Engineer: This site on a DUF6894 family protein from Sphingomonas mixes greasy side chains with acids and bases, spread over a helix, strands and loops. How does a 93-residue minibinder cover the greasy parts without stranding the charges?

The target is: MCRYFFHLVNDSSSIPDKEGQELANREAACAVARRTAGELIAHEVGAGRDIVHLTIMIDDEAGARVANLKAVANVVVSENPLVP

The starting binder is: MEITADPIPVGGGKAWFIRLTIKTKNRTRSFLFKVTESKKTGRFYANAWDEDDDDDDDDDEEIDDLLRELILRAENARDYDEIDRIFEEIVRR

Predicted complex (target, then binder):
């Protein structure tokens, strides 16, 4: 069990994770990051956002970057040429 | 000023993300808040992530002051019920 920190990052800002979460290993931390990203994207897209970009940086307790996750959603609604 | 707050419960409620949308006469700004409770202290951490594609030349001090107020109040809240009341109050302004 190790403590991992999940920082949400974009080009100009970040939301640091000050609490962290105890998980079995780096792979478990990546799985948590995936689920978090999926839940955020699902909500944002369902609320009408067509473009969602997020990055989660995963650090261990020593501050070492052990992984990062980049997730992108791009919703396109195409007009049917048979509809005016 | 028109404000909406849309809570996003993630990880079974261990962290609260709130999509905050602020509409003024001139513009609409959108922020993603994260509120996390420290298990060690019972205190809250709050921070906001600006996802808008706004030009820096168009700063809005009224919105910045509101965000600073929200972060301060959220971090001084006693529980998630108080967090909810803070956002409900702001939405009613």
């Amino acid at each position: 069990m190790c403590r991992y920190f999940f920082h949400l990052v974009n080009d100009s800002s970040s939301i640091p994770d000050k609490e962290g979460q105890e998980l079995a290993n780096r792979e478990a931390a990546c799985a948590v990051a995936r689920r978090t990203a999926g839940e955020l994207i699902a909500h944002e897209v369902g609320a009408g956002r067509d473009i969602v970009h997020l990055t989660i940086m995963i650090d261990d307790e020593a501050g070492a970057r052990v992984a990062n996750l980049k997730a992108v959603a791009n919703v396109v609604v195409s007009e049917n040429p048979l509809v005016p | 000023m028109e404000i909406t707050a849309d809570p996003i419960p993630v990880g079974g409620g261990k962290a609260w993300f709130i999509r905050l949308t602020i509409k003024t006469k001139n513009r609409t700004r959108s922020f993603l808040f994260k509120v996390t409770e420290s298990k060690k202290t019972g205190r809250f951490y709050a921070n906001a992530w600006d996802e808008d594609d706004d030009d820096d030349d168009d700063d809005d001090e009224e919105i910045d002051d509101l965000l600073r107020e929200l972060i301060l109040r959220a971090e001084n809240a006693r529980d998630y019920d108080e967090i909810d009341r803070i956002f409900e109050e702001i939405v009613r302004r």

Analyst: The structures are computed, so every effect on binding is a prediction rather than a measurement. Initially, binder Ile8, Val10 and Phe17 gather around Leu40 on the target's helix, while binder Trp49 lies across the target's strands.

Engineer: Say we put Gly11Asn/Phe17Gly into the binder. Gain, loss, or no real change?

Analyst: A predicted loss, with no reliable pose to inspect. In the parent sequence, the Gly11 backbone hydrogen-bonds to target Glu39 and Phe17 covers target Leu40. Removing the ring may leave a hollow, though either substitution could be responsible.

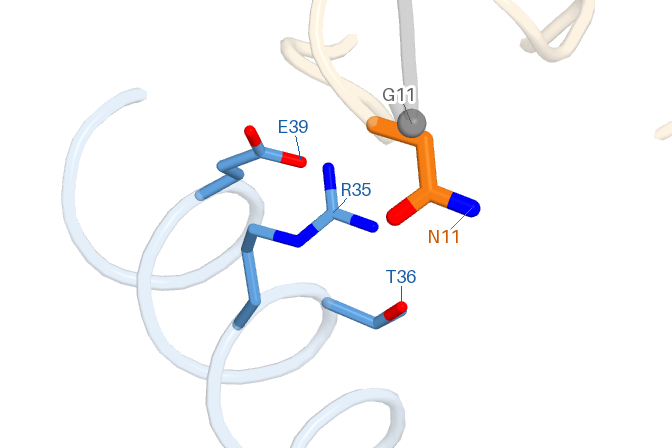
Gly11Asn, laid onto the parent's pose near target Arg35, Thr36 and Glu39, with old side chains gray, new ones orange and target residues blue. In every panel, a dashed line is a polar contact in that particular model; only those that persist from model to model count as bonds in the text.

Engineer: Is the binder improved by Val10Lys/Leu32Ile/Lys34Trp/Trp49Gln?

Analyst: It appears not; predicted binding worsens, and the pose is uncertain. Val10 normally rests against target Thr36, Glu39 and Leu40, and Trp49 covers target Leu8 and Ile15. Making both polar plausibly weakens two greasy patches at once.

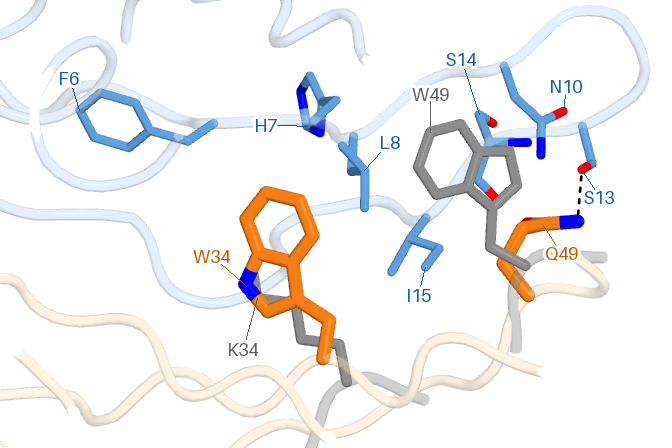
Trp49Gln and Lys34Trp, with target Leu8, Asn10, Ser13 and Ile15.

Engineer: Explain what Leu32Met/Tyr45Phe does to binding.

Analyst: It is predicted to impair binding. In the parent sequence, Leu32 only grazes the target and Tyr45 leans on target Lys18. Phenylalanine lacks a hydroxyl that might suit this charged loop, but without a dependable pose the cause stays open.

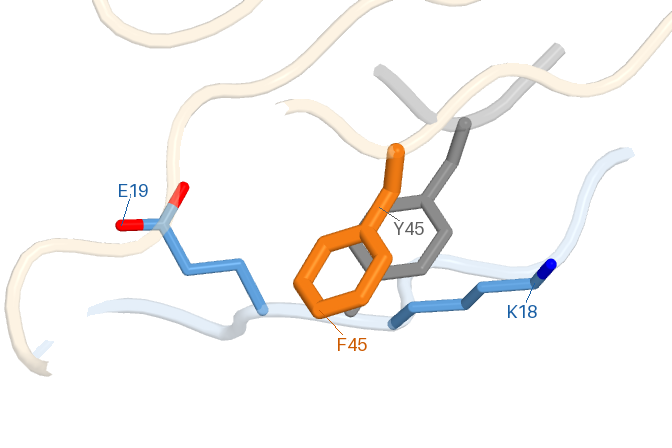
Tyr45Phe beside target Lys18 and Glu19.

Engineer: Should Ile8Leu/Glu37His/Ser38Asp/Trp49Leu be considered a gain-of-binding variant?

Analyst: No, predicted binding is neutral. Binder Leu8 keeps target His43 but loses Leu40, and Asp38 gives up serine's hydrogen bond to target Glu19. Leu49 covers much of tryptophan's patch without its hydrogen bonds, suggesting that a smaller greasy side chain can serve there.

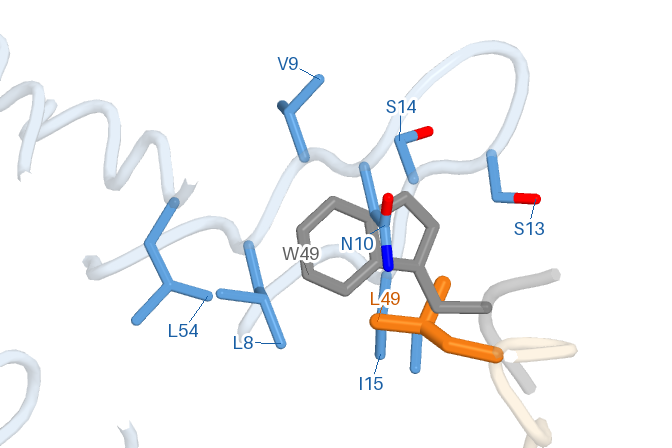
Trp49Leu, with target Leu8, Asn10, Ser13 and Ile15.

Engineer: After Asn47Pro/Trp49Met, does binding go down?

Analyst: No, it goes up sharply in the prediction, and this becomes the parent sequence. Pro47 touches target Ile15, as asparagine did. Met49 keeps tryptophan's packing against target Leu8, Val9, Asn10, Ser13 and Ile15 without its hydrogen bonds, and binder Phe17 now reaches target Leu8. Flexible methionine may let the surfaces settle together, but proline could contribute too.

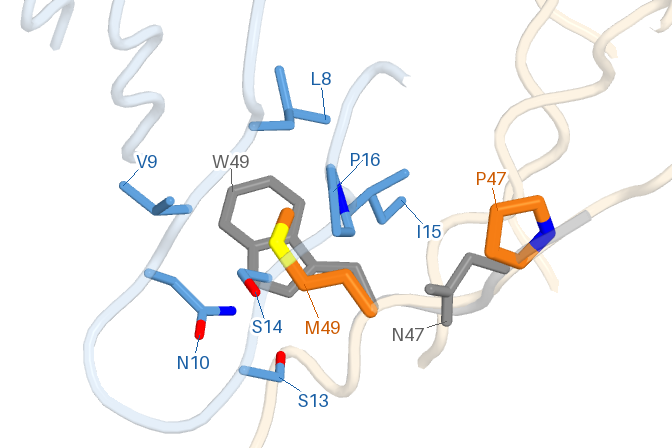
Trp49Met and Asn47Pro, with target Leu8, Val9, Asn10, Ser13 and Ile15.

Engineer: What happens if we go with Thr21Val/Tyr45Val/Asp53Asn/Asp81Glu?

Analyst: Predicted binding gets weaker. Tyr45 lies against target Lys18 and hydrogen-bonds to target Glu19, whereas short, nonpolar valine reaches neither. That is the likeliest cause, since the other three positions have little or no contact with the target.

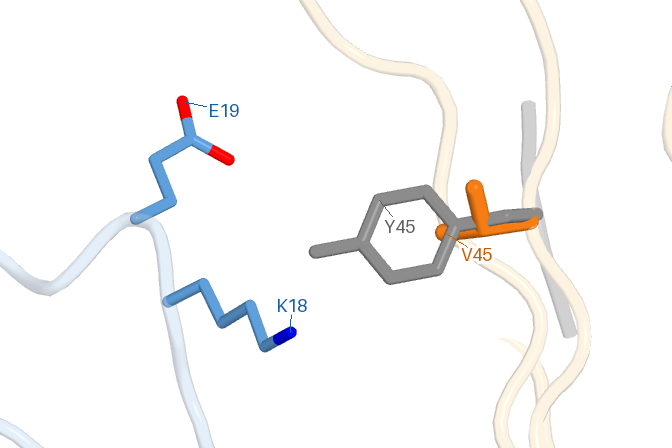
Tyr45Val beside target Lys18 and Glu19.

Engineer: Say we introduce Asp6Glu/Glu51Trp. Gain, loss, or little change?

Analyst: A predicted gain, and both are carried forward. Binder Glu51 hardly meets the target, but Trp51 settles against target Glu44, Val52 and Leu54, hydrogen-bonding to Glu44 and, through the backbone, to target Arg49. An indole offers both a broad greasy face and a hydrogen-bond donor, which suits this mixed surface. Binder Glu6 only brushes target His43, so tryptophan probably matters more.

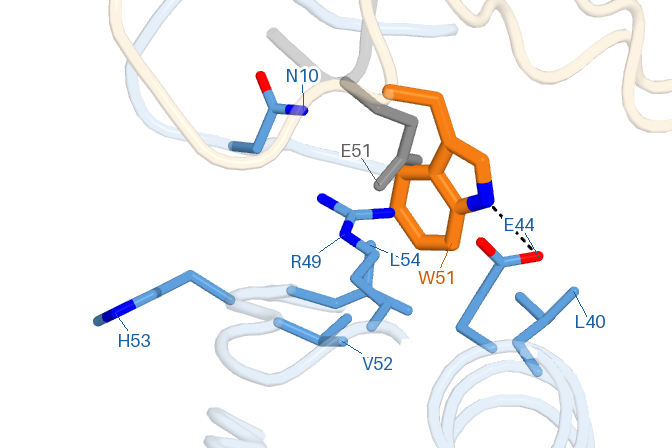
Glu51Trp, with the old binder laid onto the new pose, near target Glu44, Arg49, Val52 and Leu54.

Engineer: Does Lys39Glu/Pro47Asp improve the binder?

Analyst: It appears so from the prediction, and this is the new parent sequence. Binder Glu39 forms a salt bridge with target Arg3 and keeps the backbone hydrogen bond to target Glu19, despite their like charges. Asp47 still touches target Ile15. The new charge pairing may help, although binder Asp53 loses its salt bridge with target Arg49.

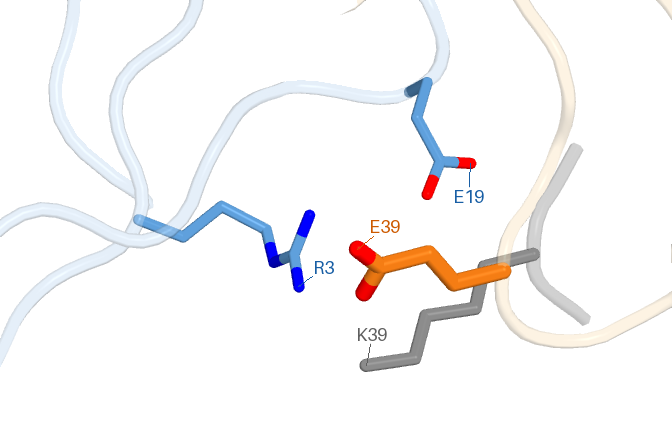
Lys39Glu, with target Arg3 and Glu19.

Engineer: What does Gly11Asn/Tyr45His do?

Analyst: It leaves predicted binding about unchanged, so the parent sequence stays. Asn11 adds a hydrogen bond to target Glu39, while His45 keeps target Lys18 but loses Glu19. Asparagine seems tolerable here, which casts suspicion on Phe17Gly in the first variant, although the background differs.

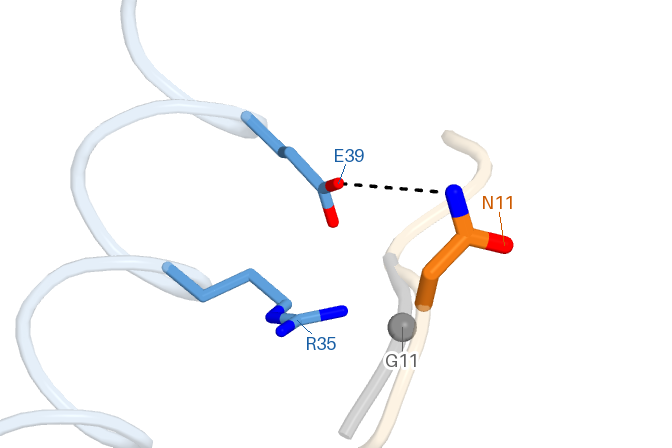
Gly11Asn beside target Arg35 and Glu39.

Engineer: Does Arg19Met/Glu39Asp/Tyr45Trp/Asp47Glu count as a gain-of-binding variant?

Analyst: No, it is predicted to lose binding heavily. Binder Arg19 forms a salt bridge with target Glu44 and lies along target His43 and Ala47; uncharged methionine merely touches Glu44. Trp45 also loses target Glu19. Asp39 preserves the pairing with target Arg3 and Glu47 gains one with target Lys18, but these apparently cannot compensate.

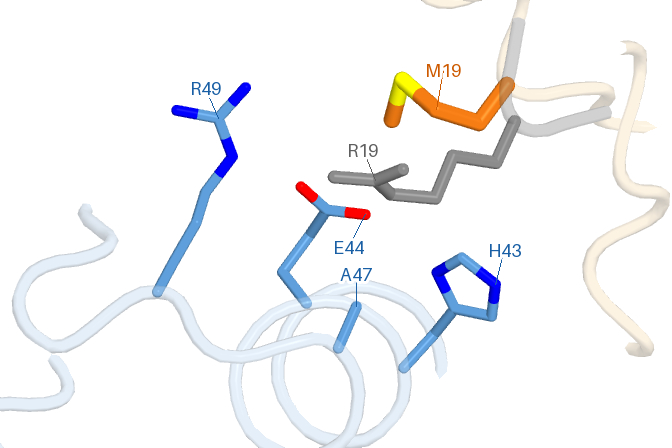
Arg19Met, with target His43, Glu44, Ala47 and Arg49.

Engineer: With Arg19Lys/Met49His, does binding drop?

Analyst: Yes, steeply, according to the prediction. Lys19 retains the salt bridge with target Glu44 but loses target His43 and Ala47. His49 hydrogen-bonds to target Asn10 and Ser13, yet loses target Leu54 and puts a polar ring on a greasy patch. Charge alone may be insufficient at 19, or histidine may be the problem.

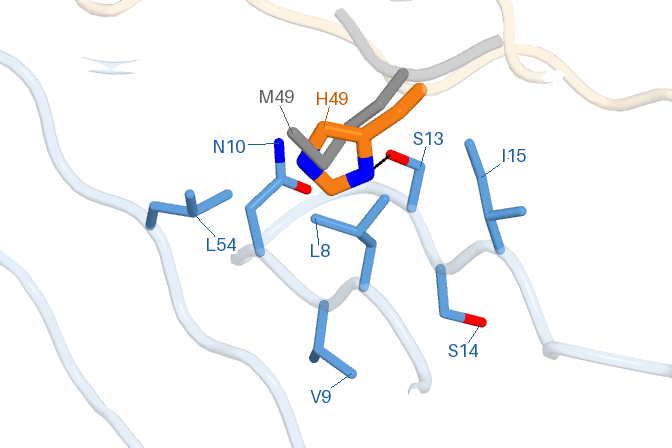
Met49His, with target Leu8, Asn10, Ser13, Ile15 and Leu54.

Engineer: What if we go with Gly12Ala/Phe17Tyr/Thr36Arg/Asp50His?

Analyst: Predicted binding improves, and all four enter the parent sequence. Ala12 trades a backbone hydrogen bond to target Gln21 for one to target Glu39, and touches target Arg35. Tyr17 keeps phenylalanine's contacts with target Leu8, Thr36 and Leu40. Arg36 hydrogen-bonds to the backbone of target Gly20, despite the like charge of nearby target Arg3, and His50 adds a hydrogen bond to target Ser12. These small additions may accumulate; none can be credited alone.

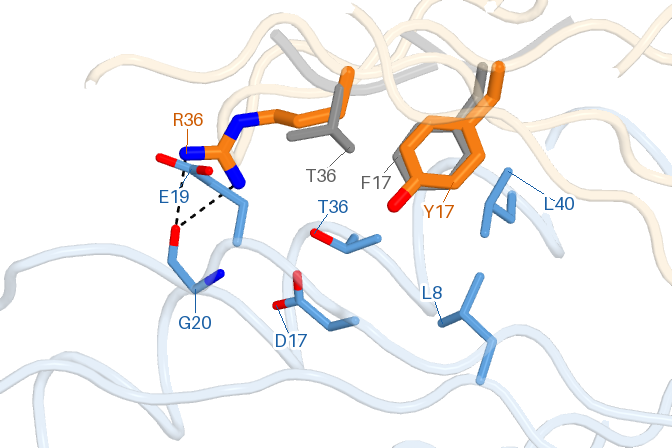
Phe17Tyr and Thr36Arg, with target Leu8, Glu19, Gly20, Thr36 and Leu40.

Engineer: Suppose we make Arg36Glu/Glu39Lys. Gain, loss, or neither?

Analyst: No real change is predicted. Binder Glu36 loses the bond to target Gly20 and swaps a like-charge neighbor, target Arg3, for another, Asp17. Lys39 loses the Arg3 salt bridge but no longer repels target Glu19. The effects may offset, and that bridge looks dispensable.

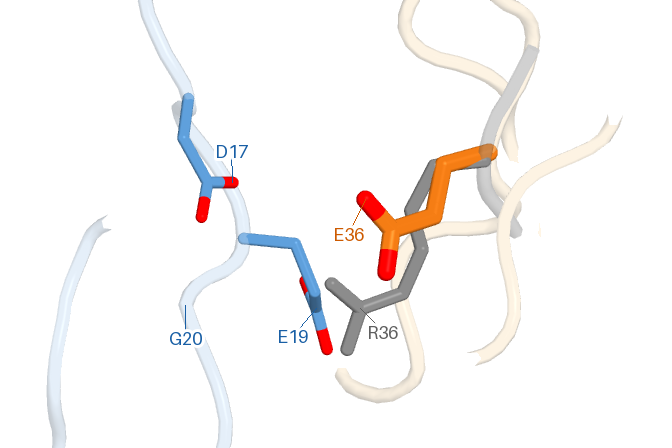
Arg36Glu near target Asp17, Glu19 and Gly20.

Engineer: Is the binder any better with Met49Ile/His50Pro?

Analyst: It appears not; modeled binding worsens. Shorter, branched Ile49 no longer reaches target Leu8 or Val9. Pro50, lacking a backbone NH, loses the backbone hydrogen bond to target Ser13, and histidine's bond to target Ser12 goes too. Both could loosen the binder's hold on these strands.

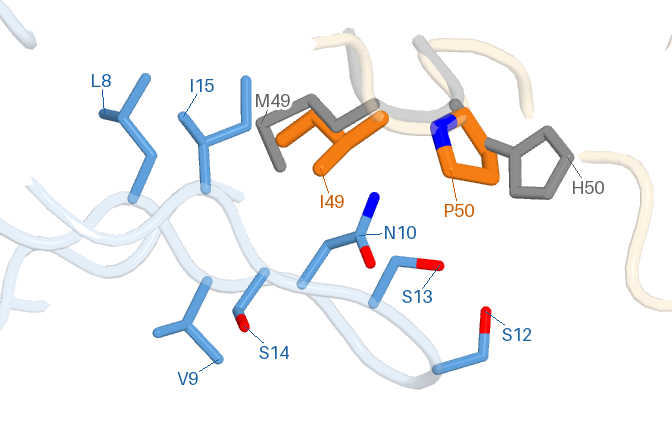
Met49Ile and His50Pro, with target Leu8, Val9, Asn10, Ser12 and Ser13.

Engineer: Explain the effect of Thr21Val/Arg36Lys/Tyr45Glu/His50Arg.

Analyst: Binding is expected to stay about the same. Lys36 gains a salt bridge with target Asp17. Glu45 keeps tyrosine's packing and hydrogen-bonds to the backbone of target Lys18 and Glu19, but sits near the target's acids. Arg50 keeps the backbone bonds while losing target Ser12. Gains and costs seem to balance.

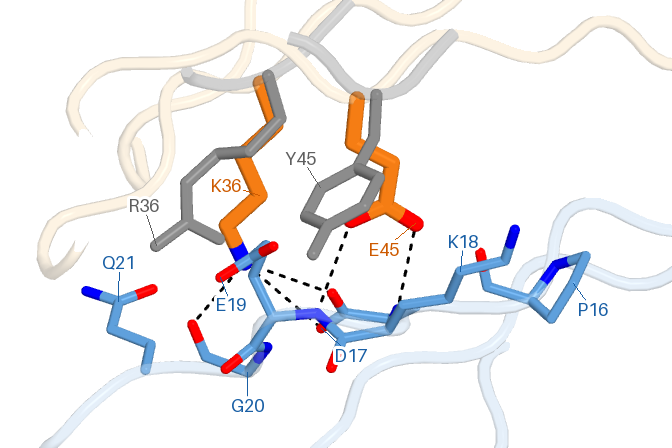
Arg36Lys and Tyr45Glu, with target Asp17, Lys18, Glu19 and Gly20.

Engineer: Should we call Arg19Asn/Asp47Tyr a gain-of-binding variant?

Analyst: No, the prediction is a large loss. Asn19 replaces the salt bridge to target Glu44 with a neutral hydrogen bond. Tyr47 adds contacts with target Pro16 and Lys18, but binder Trp51 slips off target Leu54. Every replacement of Arg19 has accompanied a large predicted loss, which implicates it, though always alongside other substitutions.

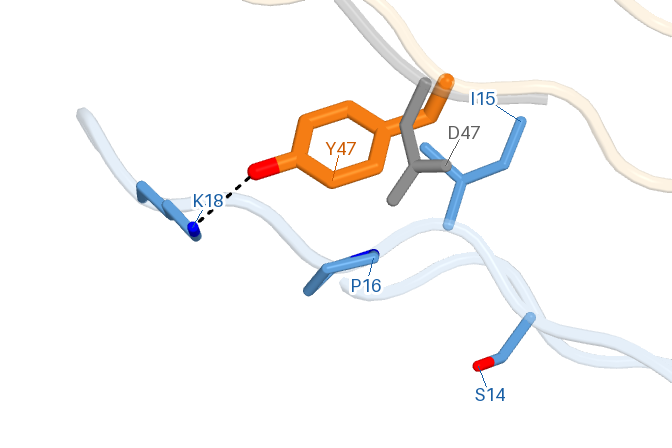
Asp47Tyr, with target Ile15, Pro16 and Lys18.

Engineer: Does binding fall after Ser30Ile/Asp54Glu?

Analyst: No, it stays level in the prediction. Neither position makes lasting contact with the target, before or after. Binder His50 and Asp52 each lose a hydrogen bond to the target, apparently at little cost.

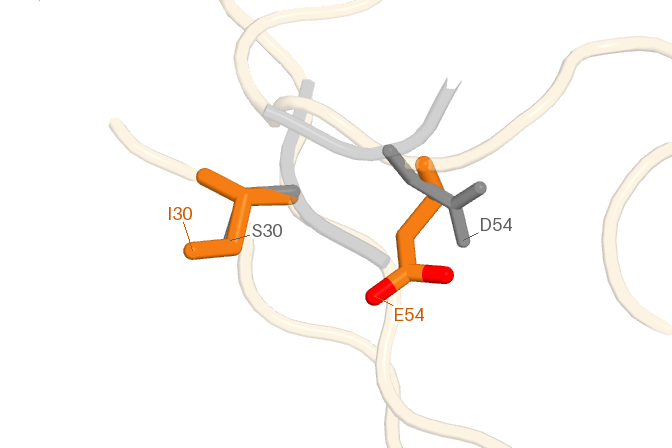
Ser30Ile and Asp54Glu, with no target residue close enough to be drawn.

Engineer: What happens with Gly11Thr/Lys34Arg?

Analyst: Nothing much; predicted binding is roughly unchanged. Thr11 adds a hydrogen bond to target Glu39. Arg34 keeps lysine's contact with target Ile15 and bonds to the backbone of target Phe6 and Pro16. Such bonds may only replace those made with water.

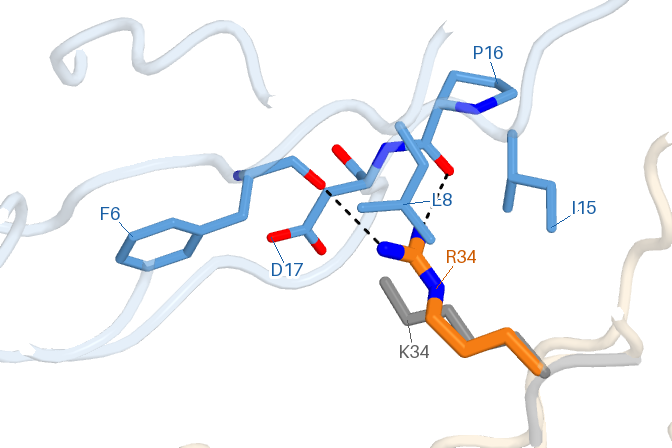
Lys34Arg, with target Phe6, Ile15, Pro16 and Asp17.

Engineer: Say we try Glu6Asp/Ile8Met/Tyr45Lys/Ala48Ser. Gain, loss, or no real change?

Analyst: A predicted loss. Binder Glu6 by now hydrogen-bonds to target His43, which shorter aspartate fails to reach. Lys45 only skims target Lys18 and Glu19. Met8 keeps isoleucine's contacts and adds target Glu44, but binder Leu32 and Trp51 both leave target Leu40. The cost may be spread across these losses.

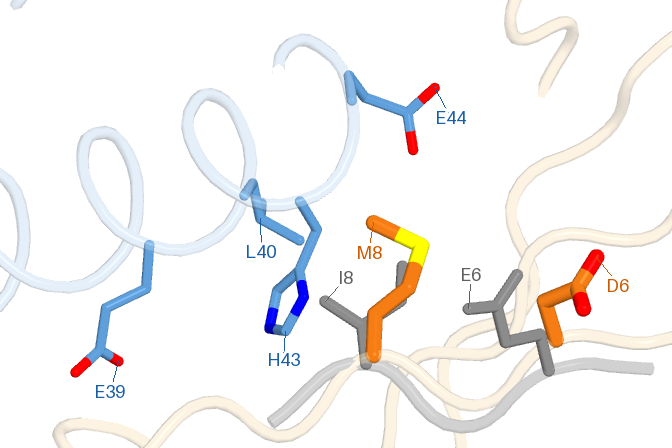
Ile8Met and Glu6Asp, with target Leu40, His43 and Glu44.

Engineer: Which design comes out best overall?

Analyst: The parent sequence formed by adding Gly12Ala/Phe17Tyr/Thr36Arg/Asp50His. It is predicted to bind far better than the start, with a confidently modeled interface.

Its sequence is: MEITAEPIPVGAGKAWYIRLTIKTKNRTRSFLFKVRESEKTGRFYADAMHWDDDDDDDDDEEIDDLLRELILRAENARDYDEIDRIFEEIVRR

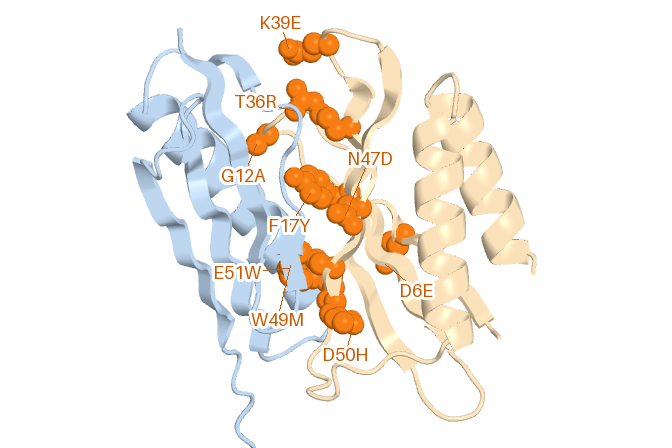
The whole final complex, target pale blue and binder pale orange, with side chains that differ from the start as orange spheres.

Engineer: So what does this target want from a binder?

Analyst: The predictions favor greasy coverage edged with polar partners, though grouped substitutions make individual roles inferences. Binder Ile8, Val10 and an aromatic ring at 17 cover target Leu40. Flexible Met49 spans target Leu8 and Ile15, beside a residue at 50 whose backbone can bond to target Asn10 and Ser13. Trp51 reaches target Val52 and Leu54, and joins Arg19 in holding target Glu44. Binder Glu6 meets target His43, and Tyr45 lies along target Lys18 and Glu19, where histidine or glutamate also seems tolerable.

The predictions argue against replacing Arg19, stripping the ring from 17, putting glutamine, histidine or isoleucine at 49, or placing proline at 50. Binder positions 11, 36 and 39 look more forgiving, and extra hydrogen bonds or salt bridges alone do not reliably improve predicted binding.